# Tuning an antibody Fv against an Agromyces response regulator

The starting design is an antibody Fv that sits on a mostly helical patch of a response regulator transcription factor from Agromyces. All structures here are modelled, and every effect on binding is a prediction from scoring those models, with nothing measured.

Target: MRLLLQPQPQPQTERTEFDWIDARVPDLAALSVGETTVLRALATGSSNTAIATALCVSERTVESHVRSIFVKLGLLQCADENRRVIAAVVWTRSAA

Starting design: VH: QITLKESGPTLVKPTQTLTLTCTVSGFSLTSYTVHWIRQPPGKALEWLGVINVRDSKDYNAAFMSRLTITKDNSKNQVVLTMNNMDPVDTATYYCARTKHLFDAFDYWGQGTLVTVSS VL: DIQMTQSPSSLSASVGDRVTITCKASQDVSKYLAWYQQKPGKAPKLLIYDASTRHTGVPDRFSGSGYGTDFTFTISSLQPEDIATYFCQQQLYPPATFGQGTKLEIK

Modelled complex:
């Protein structure tokens, strides 16, 4: 009968499934108050029209803020549809 | 220990400029956003404005022609300046913090009552 | 501006009673609604944020619920120290706006 040695526990390298999104969270600090407002609202699933109505501004103003958010979060390499979703997830994870 | 404390004059004459200072401790103005909020006697709270960690500002449209908010990160101070005071501006003035813009206000100063009268 | 309407404006209840206060927003604010307690001469104290999350140190008898425009705040068993004014605040759109408050008294 052979003695069975207990395996040594290995510390697991800490990893999240959203490491690349979480790397964007510090970039939120570069947002203006207006840009932060728009980002919070789009993260609720609101359309640009709904955001513009709630803020009493034009849709063009909201679109300008959204584009500036994408620049500041470094999302210019993504398709436009993906940029909005990624930005929303960055915001949601910063609040978690 | 996290604290905010409002300081400045408690009596101001009509047309004068109010300057209030919020001195913070236990957190950095580079990490948390500070707001000014007032409460007229017996009335609802009114949000005045905000300065974020990068000195970006937003003001309540009802007051924005008369308001300036500035800060000095090294002194842990946020300063409210409100021009052309009127008796209707009599209120308790608070500073309060959020981590993100328009999160809940988790810490408030004790408030300072400012009376505007002749 | 998003208008916040509270109901009732005042309330009398006995110790041990369940107390319910409602808040309606004039526009959809998602989960972004906070509840505060304010005693006379004191700064507001945060009780609930994001509609239903209790702030650190808040007793379990305080709870909140709701989404969108209709929100409810509940004290499950009223205690003597709960005499205060309670108000909601929408957390989503500037300007931050507050309900007019509900003054709670003990019979």
């Amino acid at each position: 009968m052979r003695l069975l040695l207990q395996p040594q526990p290995q510390p697991q390298t800490e990893r999240t499934e959203f490491d690349w999104i979480d790397a964007r969270v510090p970039d939120l600090a570069a947002l203006s108050v207006g840009e932060t407002t728009v980002l919070r609202a789009l993260a609720t699933g609101s359309s640009n029209t709904a955001i513009a109505t709630a803020l009493c501004v034009s849709e063009r103003t909201v679109e300008s803020h959204v584009r500036s958010i994408f620049v500041k979060l470094g999302l210019l390499q993504c398709a436009d549809e993906n940029r909005r979703v990624i930005a929303a997830v960055v915001w949601t994870r910063s609040a978690a | 220990q996290i604290t905010l404390k409002e300081s400045g004059p408690t009596l101001v004459k009509p047309t004068q400029t109010l300057t209030l200072t919020c001195t913070v401790s236990g957190f950095s103005l580079t990490s948390y956003t500070v707001h000014w909020i007032r409460q007229p006697p017996g009335k609802a709270l009114e949000w005045l404005g905000v300065i974020n960690v990068r000195d970006s500002k937003d003001y309540n449209a009802a007051f924005m022609s008369r308001l300036t908010i500035t800060k000095d990160n090294s002194k842990n101070q946020v300063v409210l300046t409100m021009n052309n005071m009127d008796p209707v501006d009599t209120a308790t003035y608070y500073c309060a913090r959020t981590k993100h813009l328009f999160d809940a206000f988790d810490y408030w100063g004790q408030g300072t009552l400012v009376t505007v009268s002749s | 501006d998003i208008q916040m309407t509270q109901s009732p404006s005042s309330l009398s209840a006995s110790v041990g009673d369940r107390v319910t206060i409602t808040c309606k927003a004039s526009q959809d604010v998602s989960k972004y609604l906070a509840w505060y307690q304010q005693k006379p001469g004191k700064a507001p104290k945060l009780l609930i944020y994001d509609a239903s999350t209790r702030h650190t140190g808040v007793p379990d008898r305080f709870s909140g619920s709701g989404y969108g425009t209709d929100f409810t705040f509940t004290i499950s068993s009223l205690q003597p120290e709960d005499i205060a004014t309670y108000f909601c605040q929408q957390q989503l759109y500037p300007p931050a706006t507050f309900g007019q408050g509900t003054k709670l008294e003990i019979k």

Numbering runs sequentially along each chain. Heavy-chain CDR-H2 covers target Ala29 through Val33, while CDR-H3 reaches target Val33, Thr36, Arg40 and Trp91. Light-chain CDR-L1 meets target Arg40 and Thr44, and CDR-L3 lies across target Thr37, Arg40, Ala41, Ala54 and Leu55. Each design is built on the best so far, called the baseline.

## 1. Heavy-chain N52Q and S56Q

Heavy-chain Asn52 and Ser56 hydrogen-bond to the backbone of target Leu31 and Val33, respectively, and rest against target Val33 and Ser32. With glutamine at both positions, the design is far inferior by the score. No reliable pose emerges, perhaps because these backbone bonds need short side chains.

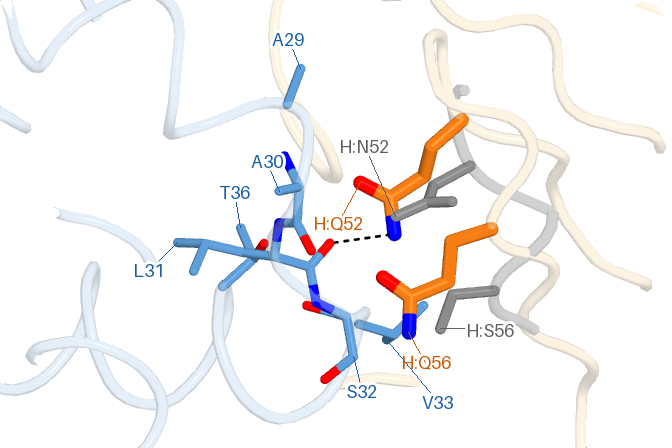
Heavy-chain N52Q and S56Q near target Leu31, Ser32 and Val33, with old side chains gray, new ones orange and target residues blue. Each close-up shows one of several predicted models, with close polar atoms joined by dashes; only those that persist from model to model count as bonds in the text.

## 2. Light-chain Q91A

Light-chain Gln91 hydrogen-bonds to target Arg40 through its own backbone. Trimming it to alanine is superior by the score and gives the new baseline. The bond survives, as it needs no particular side chain. A smaller residue may ease crowding, though the contacts do not explain the gain.

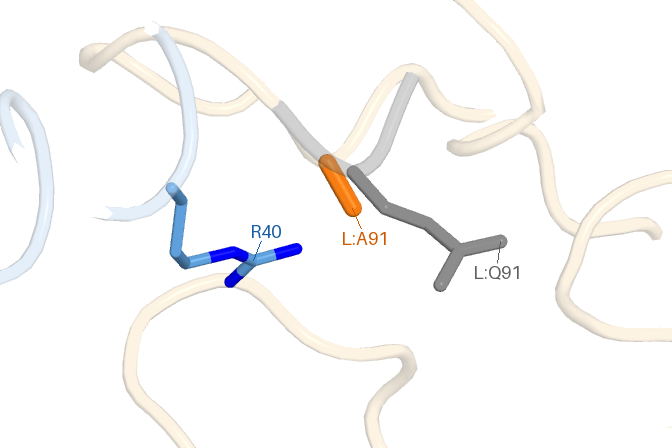
Light-chain Q91A beside target Arg40.

## 3. Heavy-chain F102N

Heavy-chain Phe102 starts out with a backbone hydrogen bond to target Arg40. By the score, asparagine here is far inferior to the baseline. The Fv cannot be placed with confidence, so the cause is unclear; the ring may help shape CDR-H3 among its present neighbours.

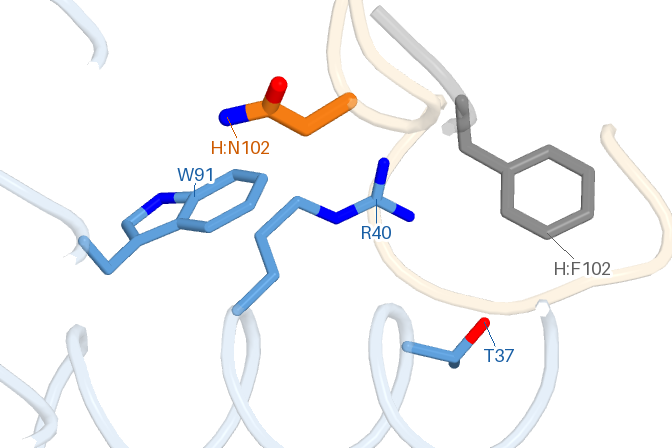
Heavy-chain F102N with target Thr37, Arg40 and Trp91.

## 4. Heavy-chain L101W and light-chain L92V

Heavy-chain Leu101 touches target Val33 and Thr36, and its backbone bonds to target Arg40. Light-chain Leu92 lies against target Arg40 and Ala41. The pair of replacements proves far inferior by the score, leaving the pose uncertain. Tryptophan may be too bulky or valine too short, but their effects cannot be separated.

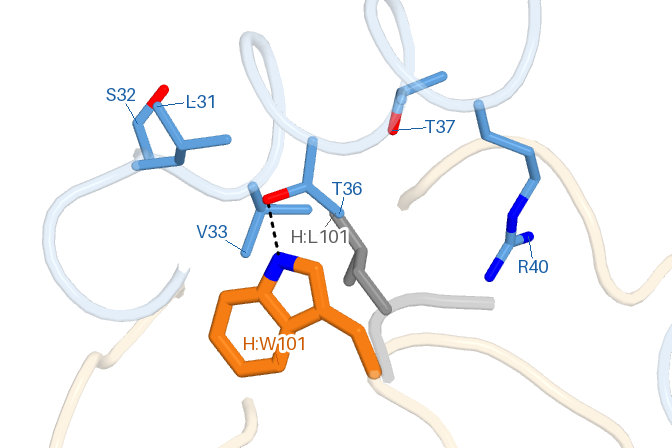
Heavy-chain L101W among target Val33, Thr36, Thr37 and Arg40.

## 5. Light-chain Q27E and P94H

Light-chain Gln27 only grazes target Ala54, whereas light-chain Pro94 sits against target Thr37 and Leu55. This design is far inferior by the score and has no dependable pose. Losing proline is the likelier cause, since its ring both makes contact and restrains the loop, although the added charge could contribute.

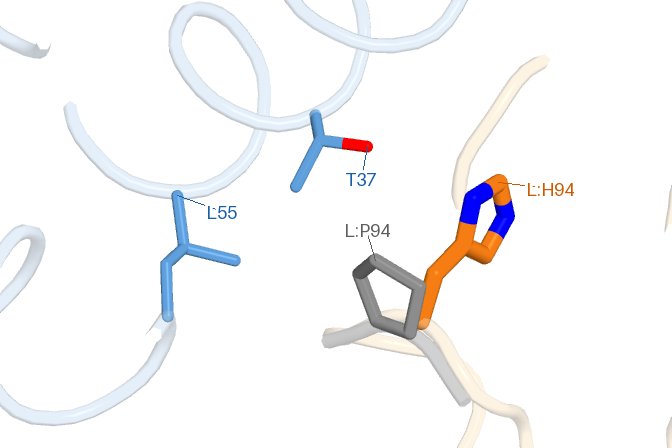
Light-chain P94H laid onto the baseline pose, near target Thr37 and Leu55.

## 6. Heavy-chain D58V and light-chain Y32V

Heavy-chain Asp58 contacts target Val33, while light-chain Tyr32 leans on target Arg40 and hydrogen-bonds to target Trp91. Two valines make the design inferior by the score, and by a wide margin. Its placement is unresolved. Valine has neither tyrosine's reach nor its hydroxyl, which plausibly explains some of the loss.

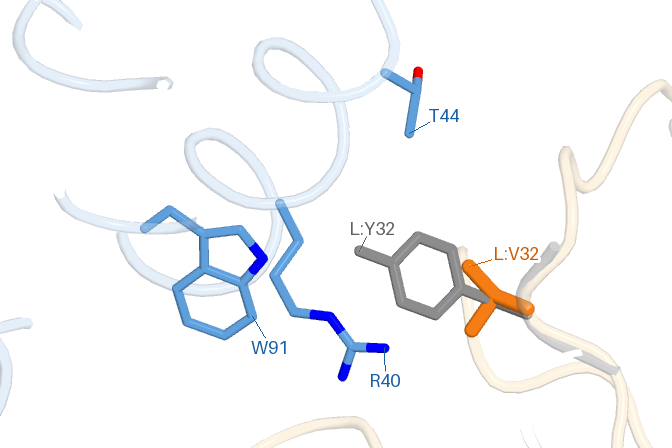
Light-chain Y32V overlaid on the baseline pose, with target Arg40, Thr44 and Trp91.

## 7. Heavy-chain D103L and light-chain A91V

Heavy-chain Asp103 forms a salt bridge with target Arg40, which also bonds to the backbone of light-chain Ala91. The result is superior by the score, and both replacements enter the baseline.

Heavy-chain Leu103 now packs against target Arg40, and light-chain Val91 keeps the backbone bond. Heavy-chain Leu101 gains target Leu28 and Trp91, while light-chain Pro94 loses target Thr37. Exposed salt bridges often contribute little because water competes for both charges, so added nonpolar packing may outweigh this one. This comparison alone cannot credit either replacement.

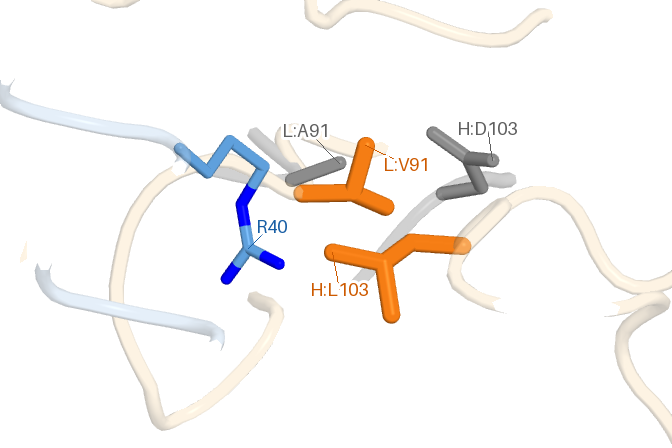
Heavy-chain D103L and light-chain A91V around target Arg40.

## 8. Heavy-chain V50W and light-chain Y93V

Heavy-chain Val50 meets target Val33, and light-chain Tyr93 spans target Ala41, Ala54 and Leu55. Replacing both yields a design far inferior by the score, without a trustworthy pose. Tryptophan could crowd the first site, and valine is probably too small to cover the second.

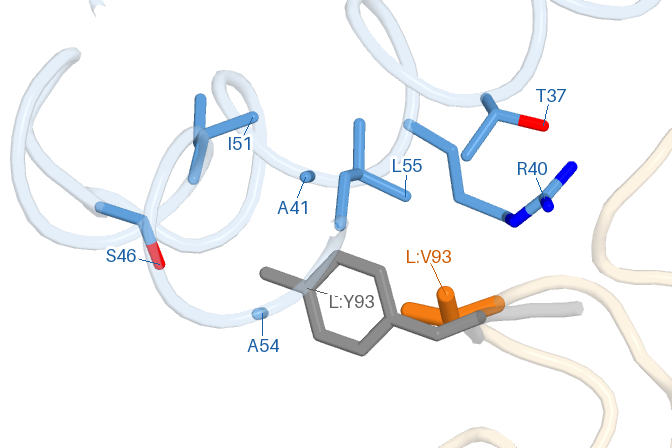
Light-chain Y93V laid onto the baseline pose, facing target Ala41, Ala54 and Leu55.

## 9. Heavy-chain L101G and L103D

Heavy-chain Leu101 rests on target Leu28 and Trp91, and heavy-chain Leu103 on target Arg40. The design is inferior by the score. Aspartate restores the salt bridge and light-chain Pro94 regains target Thr37, but glycine makes no lasting contact. The recovered interactions apparently fail to repay the lost leucine packing.

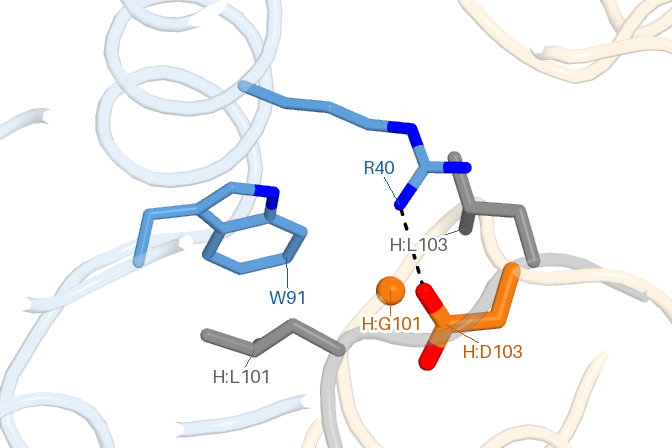
Heavy-chain L101G and L103D near target Arg40 and Trp91, with the old binder laid onto the new pose.

## 10. Light-chain Y32F and L92Y

Light-chain Tyr32 touches target Arg40 and Thr44 and hydrogen-bonds to target Trp91. Light-chain Leu92 contacts target Arg40 and Ala41, with a backbone bond to the arginine. By the score, the combination is far inferior.

Both new rings touch only target Arg40, although the backbone bond persists. The pose shifts: the heavy chain picks up contacts with target Leu28, Ala29 and Ala30 but sheds packing on target Ser32 and Val33. The missing hydroxyl, the larger ring at light-chain position 92, or both may displace the Fv.

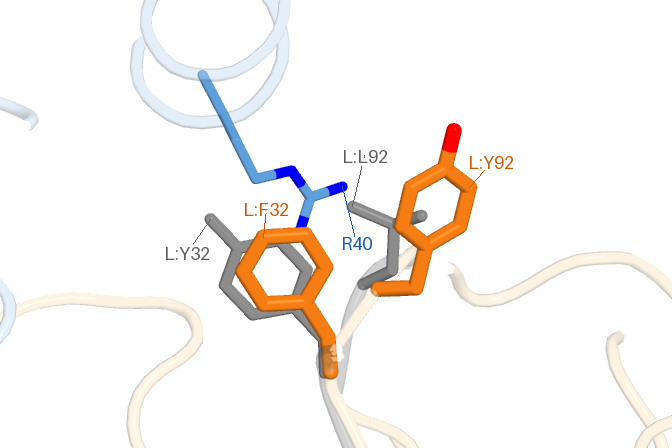
Light-chain Y32F and L92Y beside target Arg40, with the old binder laid onto the new pose.

## 11. Heavy-chain S56Q

Heavy-chain Ser56 nestles against target Ser32 and bonds to the backbone of target Val33. Glutamine alone is far inferior by the score, and no convincing pose forms. Its length probably spoils the close approach, which could also account for design 1.

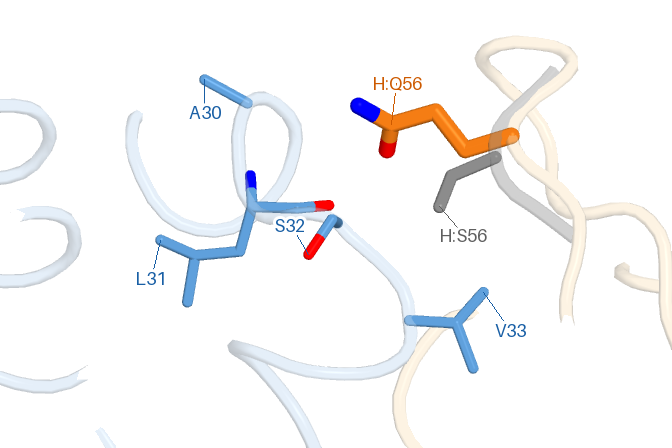
Heavy-chain S56Q next to target Ala30 through Val33.

## 12. Heavy-chain S56T

Threonine adds a methyl group to the same heavy-chain serine, keeping a hydroxyl near target Ser32 and Val33. This design is also far inferior by the score, with no settled pose. A hydroxyl is evidently not enough; the site seems too tight for either branching or extra length.

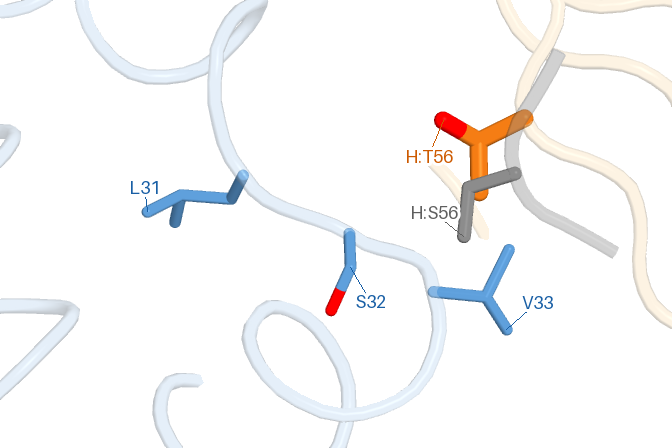
Heavy-chain S56T with target Leu31, Ser32 and Val33.

## 13. Heavy-chain F102L and L103D

In the baseline, heavy-chain Phe102 touches target Ala95, and heavy-chain Leu103 touches target Arg40. The replacements come out far inferior by the score. The new leucine contacts target Thr36 and Arg40 and makes a backbone bond to the latter, but the aspartate only brushes that arginine. A charge left without a good partner may cost more than the new contacts provide.

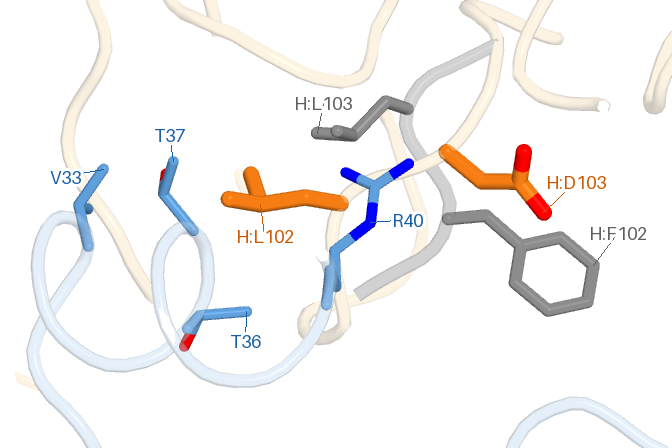
Heavy-chain F102L and L103D near target Thr36 and Arg40, with the old binder laid onto the new pose.

## 14. Light-chain L92I and Y93L

Light-chain Leu92 engages target Arg40 and Ala41, while light-chain Tyr93 covers target Ala41, Ala54 and Leu55. Against the baseline, this design is far inferior by the score and cannot be positioned reliably. Both new residues are hydrophobic, suggesting that shape matters at one or both sites.

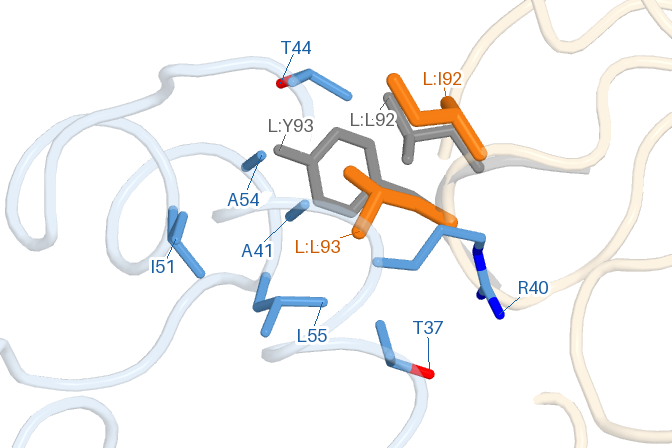
Light-chain L92I and Y93L overlaid on the baseline pose, with target Arg40, Ala41, Ala54 and Leu55.

## 15. Heavy-chain F102N and light-chain V91A

Heavy-chain Phe102 lies against target Ala95, and the backbone of light-chain Val91 bonds to target Arg40. The design is superior by the score and becomes the baseline. Both new residues merely skim target Arg40, with the asparagine also brushing target Trp91. Heavy-chain Leu101 gains a backbone bond to target Arg40, and light-chain Pro94 recovers target Thr37.

Design 3 differs from this one only in having aspartate at heavy-chain position 103, so leucine there decides the outcome in this background. Its packing may support the loop once the neighbouring ring is gone.

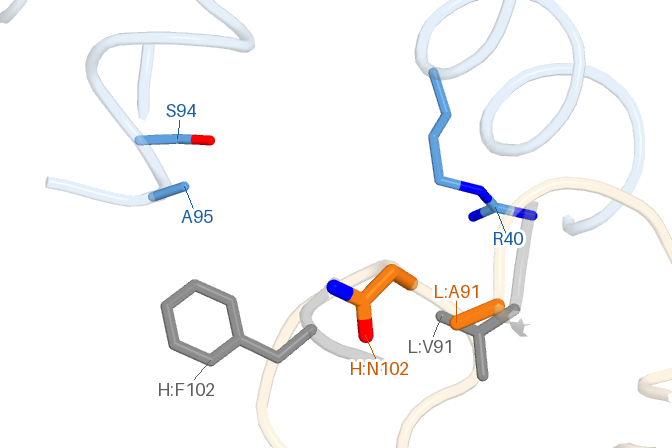
Heavy-chain F102N and light-chain V91A with target Arg40, Ser94 and Ala95.

## What this target wants from a binder

Design 15 is the best overall, far superior to the start by the score and with a confidently predicted interface. It carries heavy-chain F102N and D103L plus light-chain Q91A.

Final design: VH: QITLKESGPTLVKPTQTLTLTCTVSGFSLTSYTVHWIRQPPGKALEWLGVINVRDSKDYNAAFMSRLTITKDNSKNQVVLTMNNMDPVDTATYYCARTKHLNLAFDYWGQGTLVTVSS VL: DIQMTQSPSSLSASVGDRVTITCKASQDVSKYLAWYQQKPGKAPKLLIYDASTRHTGVPDRFSGSGYGTDFTFTISSLQPEDIATYFCQQALYPPATFGQGTKLEIK

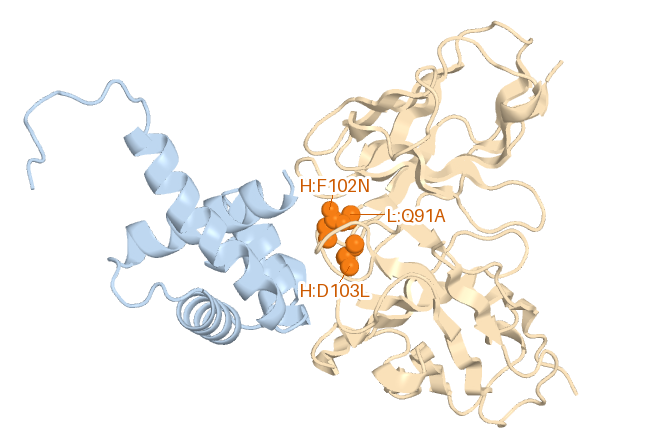
The whole final complex, with the target pale blue, the binder pale orange and side chains that differ from the start as orange spheres.

At the target's Leu31 to Val33 loop, the predictions favor compact residues. Heavy-chain Asn52 and Ser56 bond to the backbone, while heavy-chain Val50 and Asp58 flank target Val33. The evidence is strongest for the serine, where both single replacements lose heavily.

Around target Arg40, they favor packing and backbone hydrogen bonds over an acidic partner at heavy-chain position 103, where leucine is preferred. Heavy-chain Leu101 and light-chain Leu92 supply those bonds, and a small residue suits light-chain position 91.

On either side, the favored design covers nonpolar surface. Heavy-chain Leu101 meets target Leu28 and Trp91, and heavy-chain His100 lies on target Trp91 and Ala95 while bonding to target Ser94. Light-chain Tyr32 hydrogen-bonds to target Trp91, and light-chain Tyr93 and Pro94 cover the patch around target Leu55.

The predictions argue against enlarging the CDR-H2 contacts, shrinking the light-chain tyrosines or reshaping light-chain positions 92 to 94, though most of that evidence comes from paired replacements. They also favor choosing heavy-chain positions 102 and 103 together, since asparagine at the first fares well beside leucine and poorly beside aspartate.